Designing a minibinder for a CopC domain-containing protein

The target is a CopC domain-containing protein from Rhodospirillales.

Target sequence: MRQKSLRNIILFLILSVAAGVPQASAHAIIVQSVPARDAVVAGPVIEVSLSYNVRIDATRSRLSLSDPTGAESRIAIATDSAPEKLTATLTDLAAGSYILHWQVLASDGHITRGDIPFTVAP

Starting binder sequence: NEEEEFANETSNEKELRESVENFVDEYYEEDEQIQEMLELAKEEKNYDKMEEKVKEYGKKSFGLKDEEVLKIFIKAMSEKLIKIANQ

Here is the predicted structure of the unmutated complex.
């Protein structure tokens, strides 16, 4: 078999394997959160980690935070998150009740969203 | 004793349950598979068949492979469907 023909066979096998990998077209659903729902955590710095059932694209995801007064602000998502996770660092959190809002537009066109209440201890 | 029942759930189970319930509320009117499972949820005689369909839905539409996650998914969705069917 000539070198050119062997390269074509290898490329075809690589494409077949890649084509056999499911595109991230499944519905996204959260399977774990840090902070946990209703957790009481120590501030003023909180590490956020949301884990999903499938790979997600952080650039199509959103995080926002409602503070104890009800004011909402957008939270930057870390660009080095694992493929199935959204991570972020919250800073300067005063004691009180918060709600972390997340929203993902999955590649299948579905919006998946949730709210995670937690409390920062005095 | 609903509060005691929830107090025995881990935080991961609670979060997954809330996420499943939100998904059903958002999409049940347009998702044909959820509508089929809702119809089965109307009668106790069909609960086993409903749960089989919920399991396949979790595996196919959500790609769930972890048995612990799938078990929680089946429980959460089945209970939510029964609640809706009884309204």
């Amino acid at each position: 078999m000539r070198q050119k023909s062997l390269r074509n066979i290898i490329l075809f096998l690589i494409l077949s394997v890649a084509a056999g990998v499911p595109q991230a077209s499944a519905h996204a659903i959260i399977v774990q959160s840090v902070p946990a729902r209703d957790a009481v955590v120590a501030g003023p710095v909180i590490e956020v980690s949301l884990s999903y059932n499938v790979r997600i694209d952080a650039t199509r995801s959103r995080l926002s935070l409602s503070d104890p007064t009800g004011a909402e602000s957008r939270i930057a998502i870390a660009t080095d998150s694992a493929p199935e996770k959204l991570t972020a660092t919250l800073t300067d959190l005063a004691a009180g009740s918060y709600i972390l809002h997340w929203q993902v537009l999955a590649s299948d066109g579905h919006i998946t969203r949730g709210d995670i209440p937690f409390t920062v201890a005095p | 004793n609903e509060e005691e029942e929830f107090a025995n759930e881990t935080s991961n189970e609670k979060e997954l349950r809330e996420s499943v319930e939100n998904f059903v509320d958002e999409y049940y009117e347009e998702d044909e598979q959820i509508q089929e499972m809702l119809e089965l949820a109307k009668e106790e005689k069909n609960y086993d068949k409903m749960e089989e369909k919920v399991k396949e839905y979790g595996k196919k539409s959500f790609g769930l492979k972890d048995e612990e996650v799938l078990k929680i998914f089946i429980k959460a969705m089945s209970e939510k469907l029964i609640k809706i069917a009884n309204q």

All structures and binding effects here are predictions, and experiments might show something different.

Problem: The first round puts leucine in place of Glu15, in the binder's second helix. How does it compare with the start?

Solution: It brings a large predicted gain and becomes the best design so far. Glu15 lies against target Ile30, Ser33 and Ile116 and forms a salt bridge with Arg37. Leucine gives up the bridge, keeps the other contacts and adds target Gln32. A nonpolar side chain probably suits the two isoleucines better. Elsewhere, binder Ser11 meets target Arg37, binder Lys14 brings a like charge near it, and binder Asn22 gains a hydrogen bond.

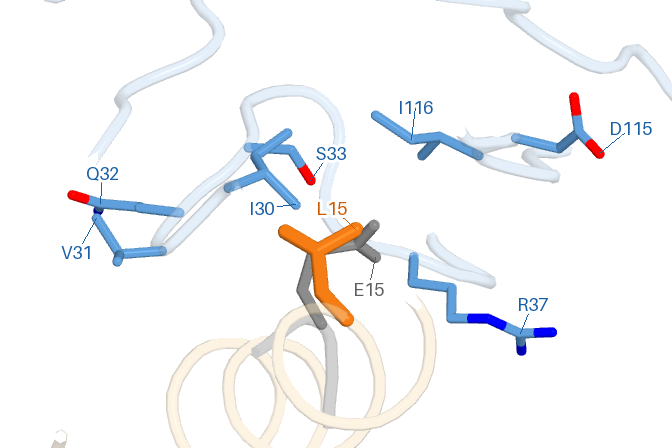
Leucine (orange) in place of Glu15 (gray), with target residues including Ile30, Arg37 and Ile116 in blue. Here and below, any dashes link polar atoms that lie close in one sampled model; the discussion ignores those that don't recur across predictions.

Problem: What does glycine in place of Asn22 do in the same helix?

Solution: Predicted binding is essentially unchanged, and Asn22 stays. Glycine loses the hydrogen bond to the backbone of target Arg113 and has no lasting contact, suggesting that this bond adds little.

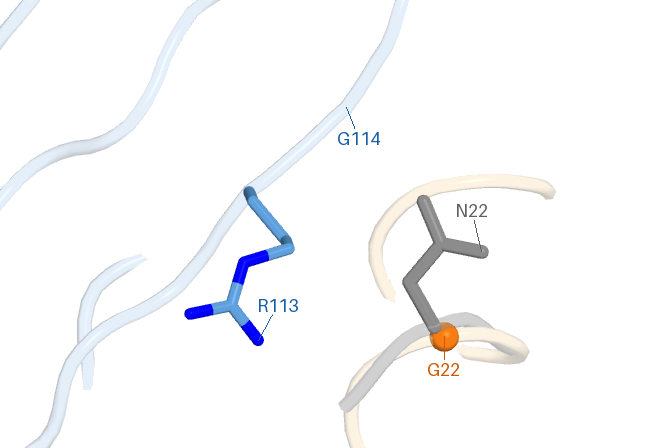
Glycine in place of Asn22, with target Arg113 and Gly114.

Problem: In the binder's fourth helix, how does valine in place of Phe62 fare?

Solution: It comes out far behind in the prediction. The backbone hydrogen bond to target Asn53 survives, but the ring's contacts with target His27 and Ile29 vanish, and binder Ser19 also leaves Ile29. Valine seems too short to cover this patch.

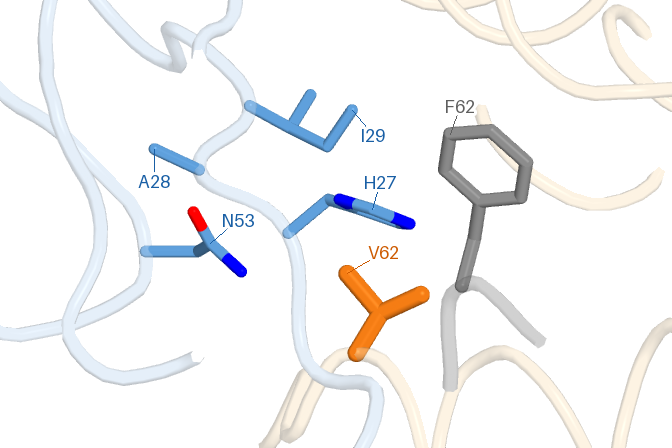
Valine in place of Phe62, with target His27, Ile29 and Asn53.

Problem: One position earlier, what about threonine in place of Ser61?

Solution: Predicted binding is greatly reduced. Both residues form a backbone-to-backbone hydrogen bond with target His27, and threonine also presses against it. The contacts alone do not explain the loss.

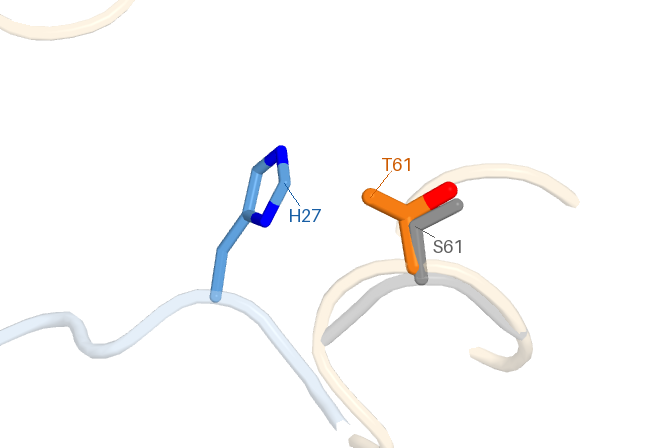
Threonine in place of Ser61, with target His27.

Problem: Does tryptophan in place of Glu26, in the binder's second helix, change anything?

Solution: It is predicted to weaken binding. A salt bridge with target Arg113 gives way to packing against Thr112 and Arg113. The charge pair appears to be worth more than the large ring.

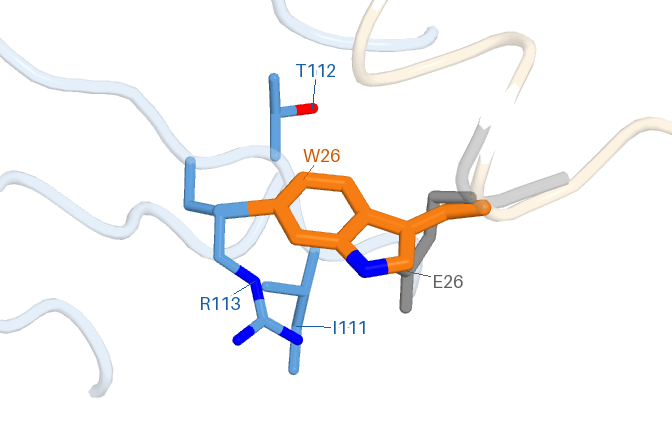
Tryptophan in place of Glu26, with target Thr112 and Arg113.

Problem: What follows from tyrosine in place of Glu18, two turns earlier?

Solution: The prediction is about level, so Glu18 remains. Tyrosine still rests against target Arg37 but cannot make glutamate's salt bridge. Aromatic rings can interact favorably with arginine, which may compensate here.

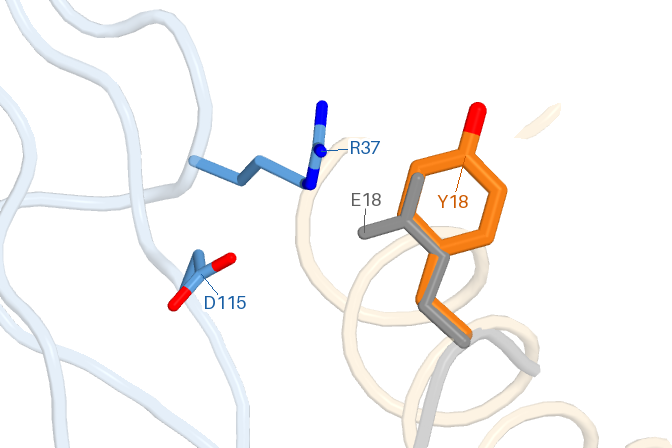
Tyrosine in place of Glu18, with target Arg37 and Asp115.

Problem: Back in the fourth helix, how does the binder respond to isoleucine in place of Phe62?

Solution: It is predicted to bind far worse. Only the backbone bond to target Asn53 remains at this position. Binder Phe23 and Tyr27 pick up target Ile29 and His27, respectively, but binder Leu16 and Ser19 lose Ile29, and binder Lys14 stops packing against target Arg37. Being hydrophobic is apparently not enough.

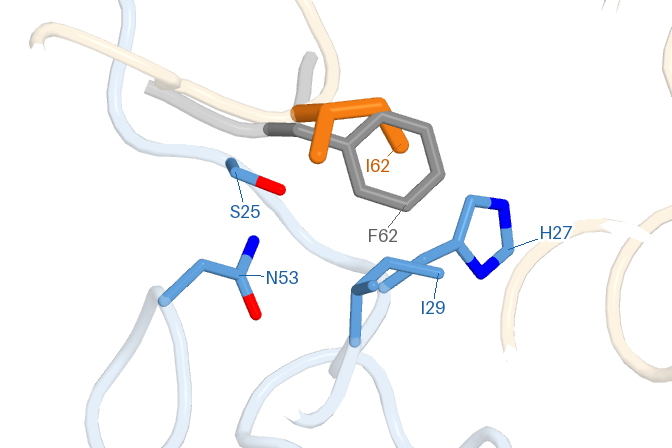
Isoleucine in place of Phe62 near target His27, Ile29 and Asn53, with the old binder laid onto the new pose.

Problem: And what of tyrosine in place of Phe62?

Solution: This is a predicted loss. The ring keeps phenylalanine's contacts, and binder Tyr57 gains a hydrogen bond to target His27. However, binder Ser19 loses its bond to the backbone of target Ile30, and binder Leu64 leaves target Asn53. The added hydroxyl may shift how the binder sits.

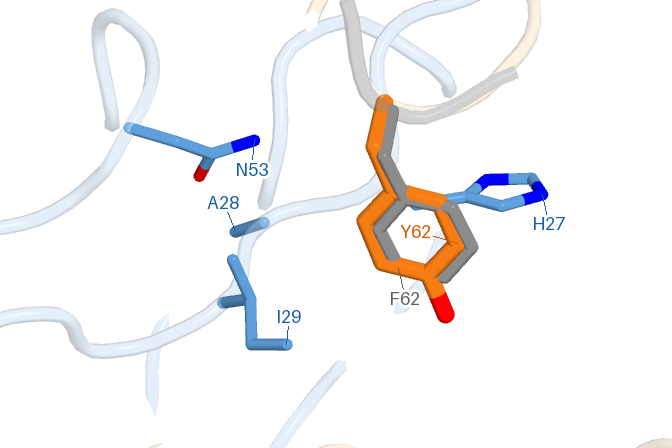
Tyrosine in place of Phe62, with target His27, Ile29 and Asn53.

Problem: This round puts arginine in place of Asn12, early in the binder's second helix. What happens?

Solution: Predicted binding is improved, and the mutation is carried forward. Asparagine leans on target Gln32, whereas arginine hydrogen-bonds to the backbone of target Val31, probably thanks to its longer reach. Binder Leu16 now touches Val31 too.

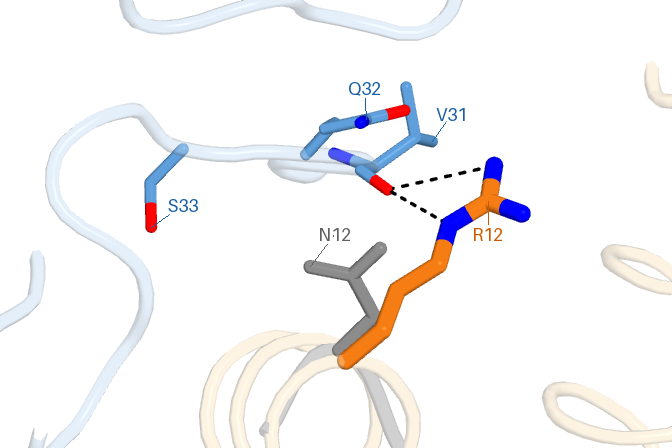
Arginine in place of Asn12, with target Val31 and Gln32.

Problem: Toward the other end of that helix, what does isoleucine in place of Tyr27 do?

Solution: It falls behind the best design so far in the prediction. Tyrosine lies against target His110 and hydrogen-bonds to the backbone of Ile111. Isoleucine, with neither ring nor hydroxyl, holds no stable contact, and binder Leu16 loses target Ile29.

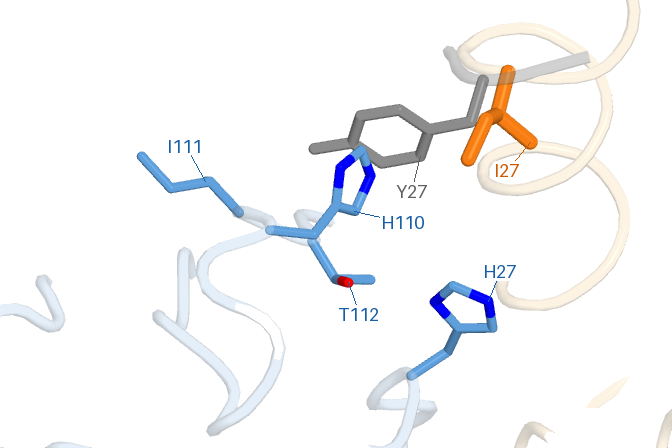
Isoleucine in place of Tyr27, with target His110 and Ile111.

Problem: How does aspartate in place of Phe62 fare in the binder's fourth helix?

Solution: Predicted binding is reduced. Aspartate loses the ring's contacts and only grazes target Asn53, while binder Ser61 loses its backbone bond and binder Ser19 leaves target Ile29. New contacts, from binder Val20 to Ile29 and from binder Tyr27 and Asp31 to target His27, may explain why the cost is smaller than with valine or isoleucine.

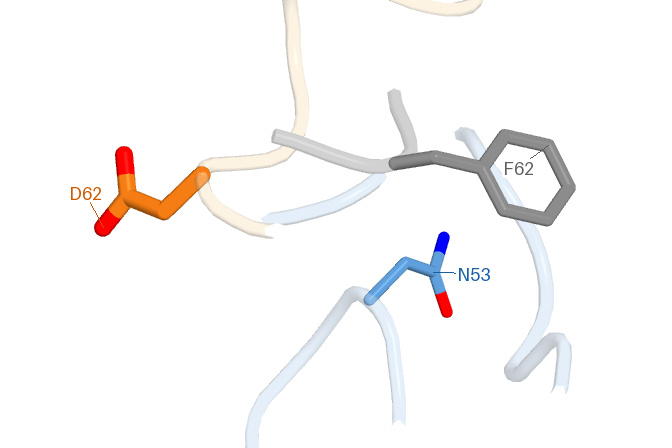
Aspartate in place of Phe62 near target Asn53, with the old binder laid onto the new pose.

Problem: What is the effect of valine in place of Ser11, in the binder's second helix?

Solution: The variant is predicted to bind worse. Both side chains sit against target Arg37, so the contacts offer no clear reason.

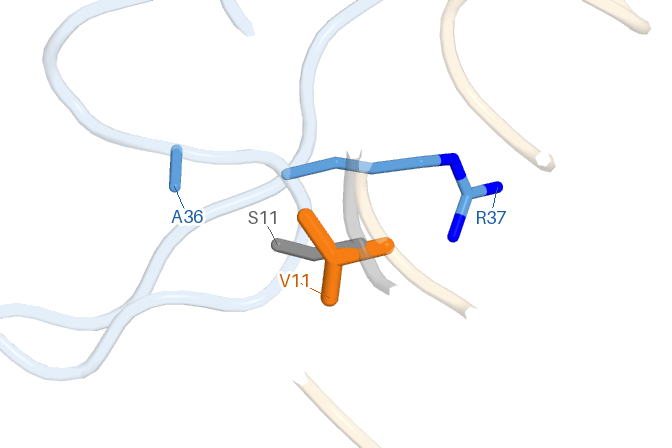
Valine in place of Ser11, with target Ala36 and Arg37.

Problem: Midway along that helix, what about isoleucine in place of Ser19?

Solution: The predicted loss is large. Serine fits against target Ile29 and hydrogen-bonds to the backbone of Ile30. The isoleucine variant cannot be placed reliably on the target, so its contacts are unknown. Plausibly the site needs a small side chain with a hydroxyl.

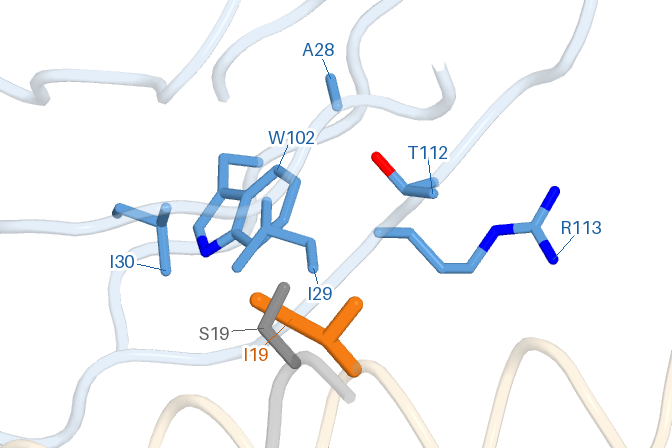
Isoleucine in place of Ser19, with target Ile29, Ile30 and Trp102.

Problem: One turn earlier, does isoleucine in place of Leu16 matter?

Solution: It is predicted to strengthen binding and joins the best design so far. Leucine touches target Ile29 and Val31, while isoleucine keeps only Val31. The benefit may come through its neighbors: binder Val20 takes up Ile29, and binder Arg12 adds a hydrogen bond to target Gln32.

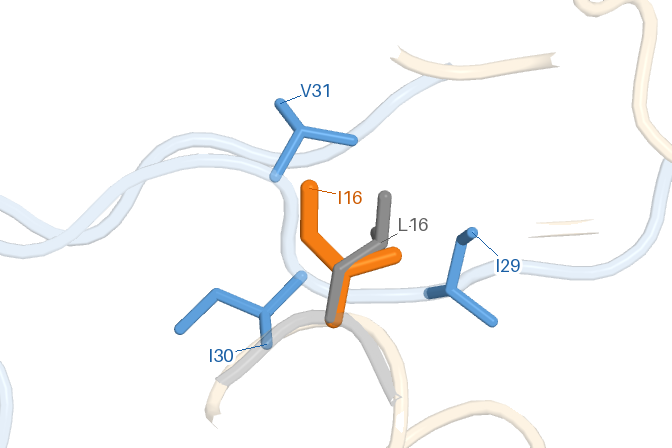
Isoleucine in place of Leu16, with target Ile29 and Val31.

Problem: At the same position, how does tyrosine in place of Ile16 compare?

Solution: It comes out far behind in the prediction. Tyrosine reaches target Ile30 as well as Val31, but binder Arg12 loses its bond to target Gln32. At target Arg37, binder Ser11 trades packing for a backbone hydrogen bond and binder Lys14 loses its packing. The bulky ring may displace this end of the helix.

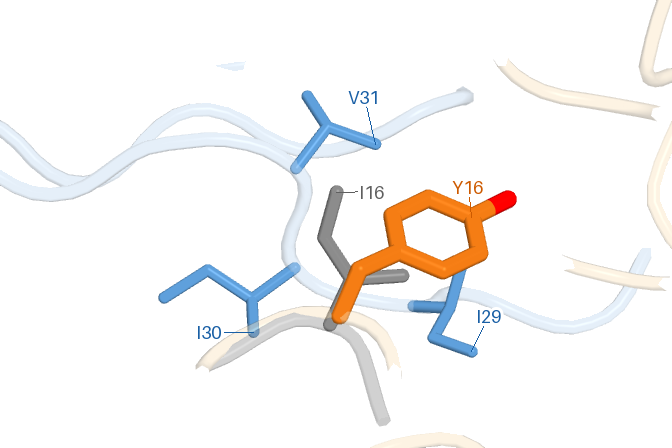
Tyrosine in place of Ile16, with target Ile30 and Val31.

Problem: What does threonine in place of Ser11 do, early in that helix?

Solution: Predicted binding is about the same, and Ser11 is retained. Threonine only brushes target Arg37, where serine sits against it, so that contact seems to matter little.

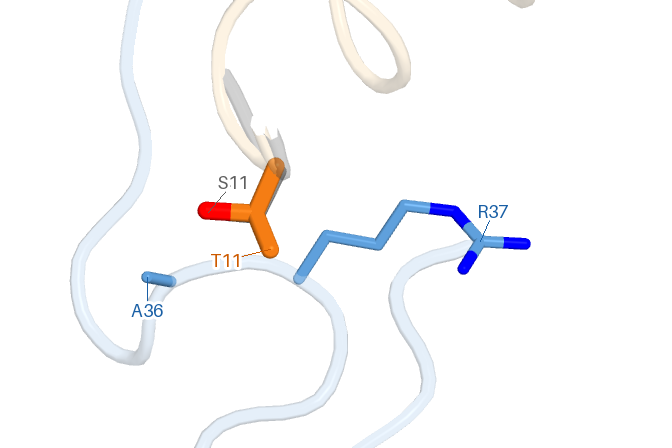
Threonine in place of Ser11, with target Ala36 and Arg37.

Problem: This round puts valine in place of Leu15, one turn along. What results?

Solution: The result is a predicted loss. Valine keeps target Ile30 but loses Gln32, Ser33 and Ile116, probably because it is shorter. Binder Arg12 also loses its bond to Gln32. New contacts from binder Ser11 and Ser19 to target Arg37 and Trp102, respectively, do not appear to compensate.

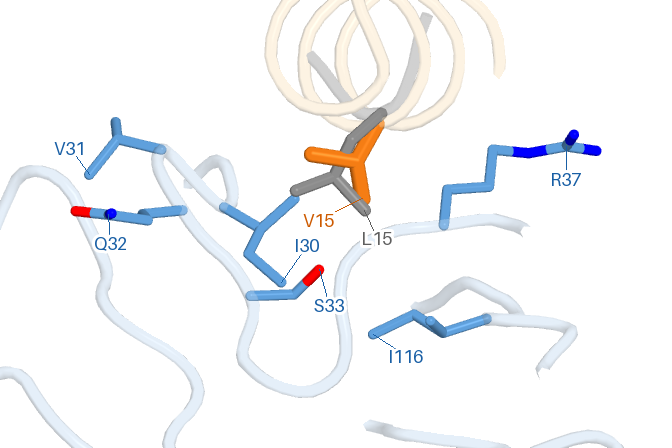
Valine in place of Leu15, with target Ile30, Gln32, Ser33 and Ile116.

Problem: In the binder's fifth helix, how does isoleucine in place of Val69 fare?

Solution: The two are roughly tied in the prediction, and Val69 stays. Either one rests on target Val31. Binder Ser11 gains a hydrogen bond to the backbone of target Arg37, without evident benefit.

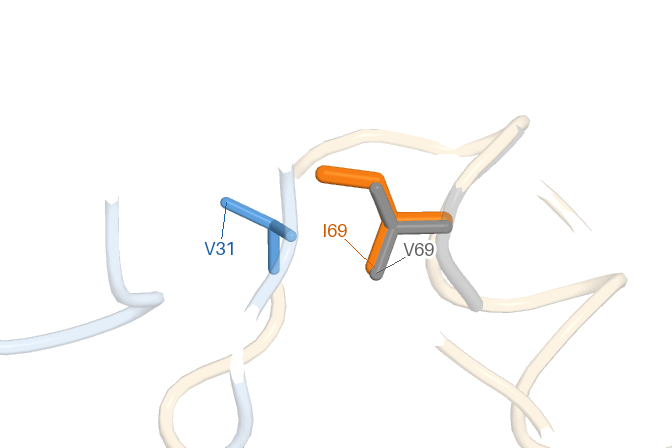
Isoleucine in place of Val69, with target Val31.

Problem: What about aspartate in place of Glu26, in the binder's second helix?

Solution: Predicted binding is effectively unchanged, so Glu26 is kept. The shorter acid preserves the salt bridge with target Arg113, which binder Asn22 now also leans against. Charge seems more important here than length.

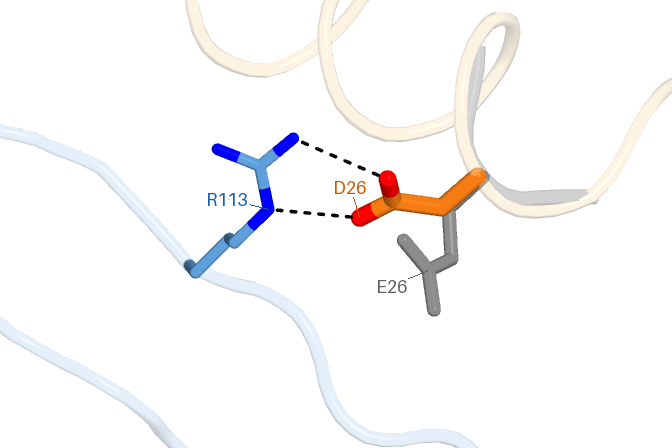
Aspartate in place of Glu26, with target Arg113.

The best design overall carries arginine in place of Asn12, leucine in place of Glu15 and isoleucine in place of Leu16. It is predicted to bind far better than the start, and its interface is modelled with confidence.

Final binder sequence: NEEEEFANETSREKLIRESVENFVDEYYEEDEQIQEMLELAKEEKNYDKMEEKVKEYGKKSFGLKDEEVLKIFIKAMSEKLIKIANQ

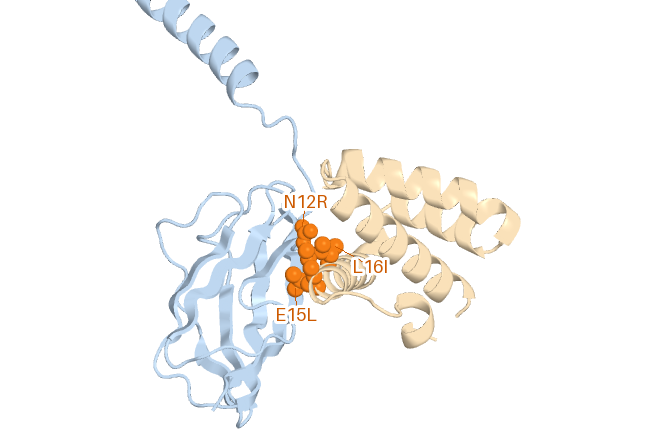
The final complex, with the target pale blue, the binder pale orange and the mutated side chains as orange spheres.

The predictions favor a binder whose second helix lays well-fitted nonpolar side chains along target residues Ile29 to Ser33. Leucine at binder position 15 covers target Ile30 and Ile116, and isoleucine at 16 meets target Val31. Around them, the preferred binder residues offer hydrogen bonds to the target backbone: arginine at 12, a small serine at 19 and tyrosine at 27. Either acid at binder position 26 pairs with target Arg113. In the binder's fourth helix, Ser61 and Phe62 are favored against the target loop bearing His27 and Ile29.

On the binder, the predictions argue against glutamate or the shorter valine at 15, large rings at 16 or 26, valine at 11, isoleucine at 19 or 27, threonine at 61 and every tested replacement for Phe62. Positions 18, 22 and 69 tolerate the mutations tried, with no predicted gain.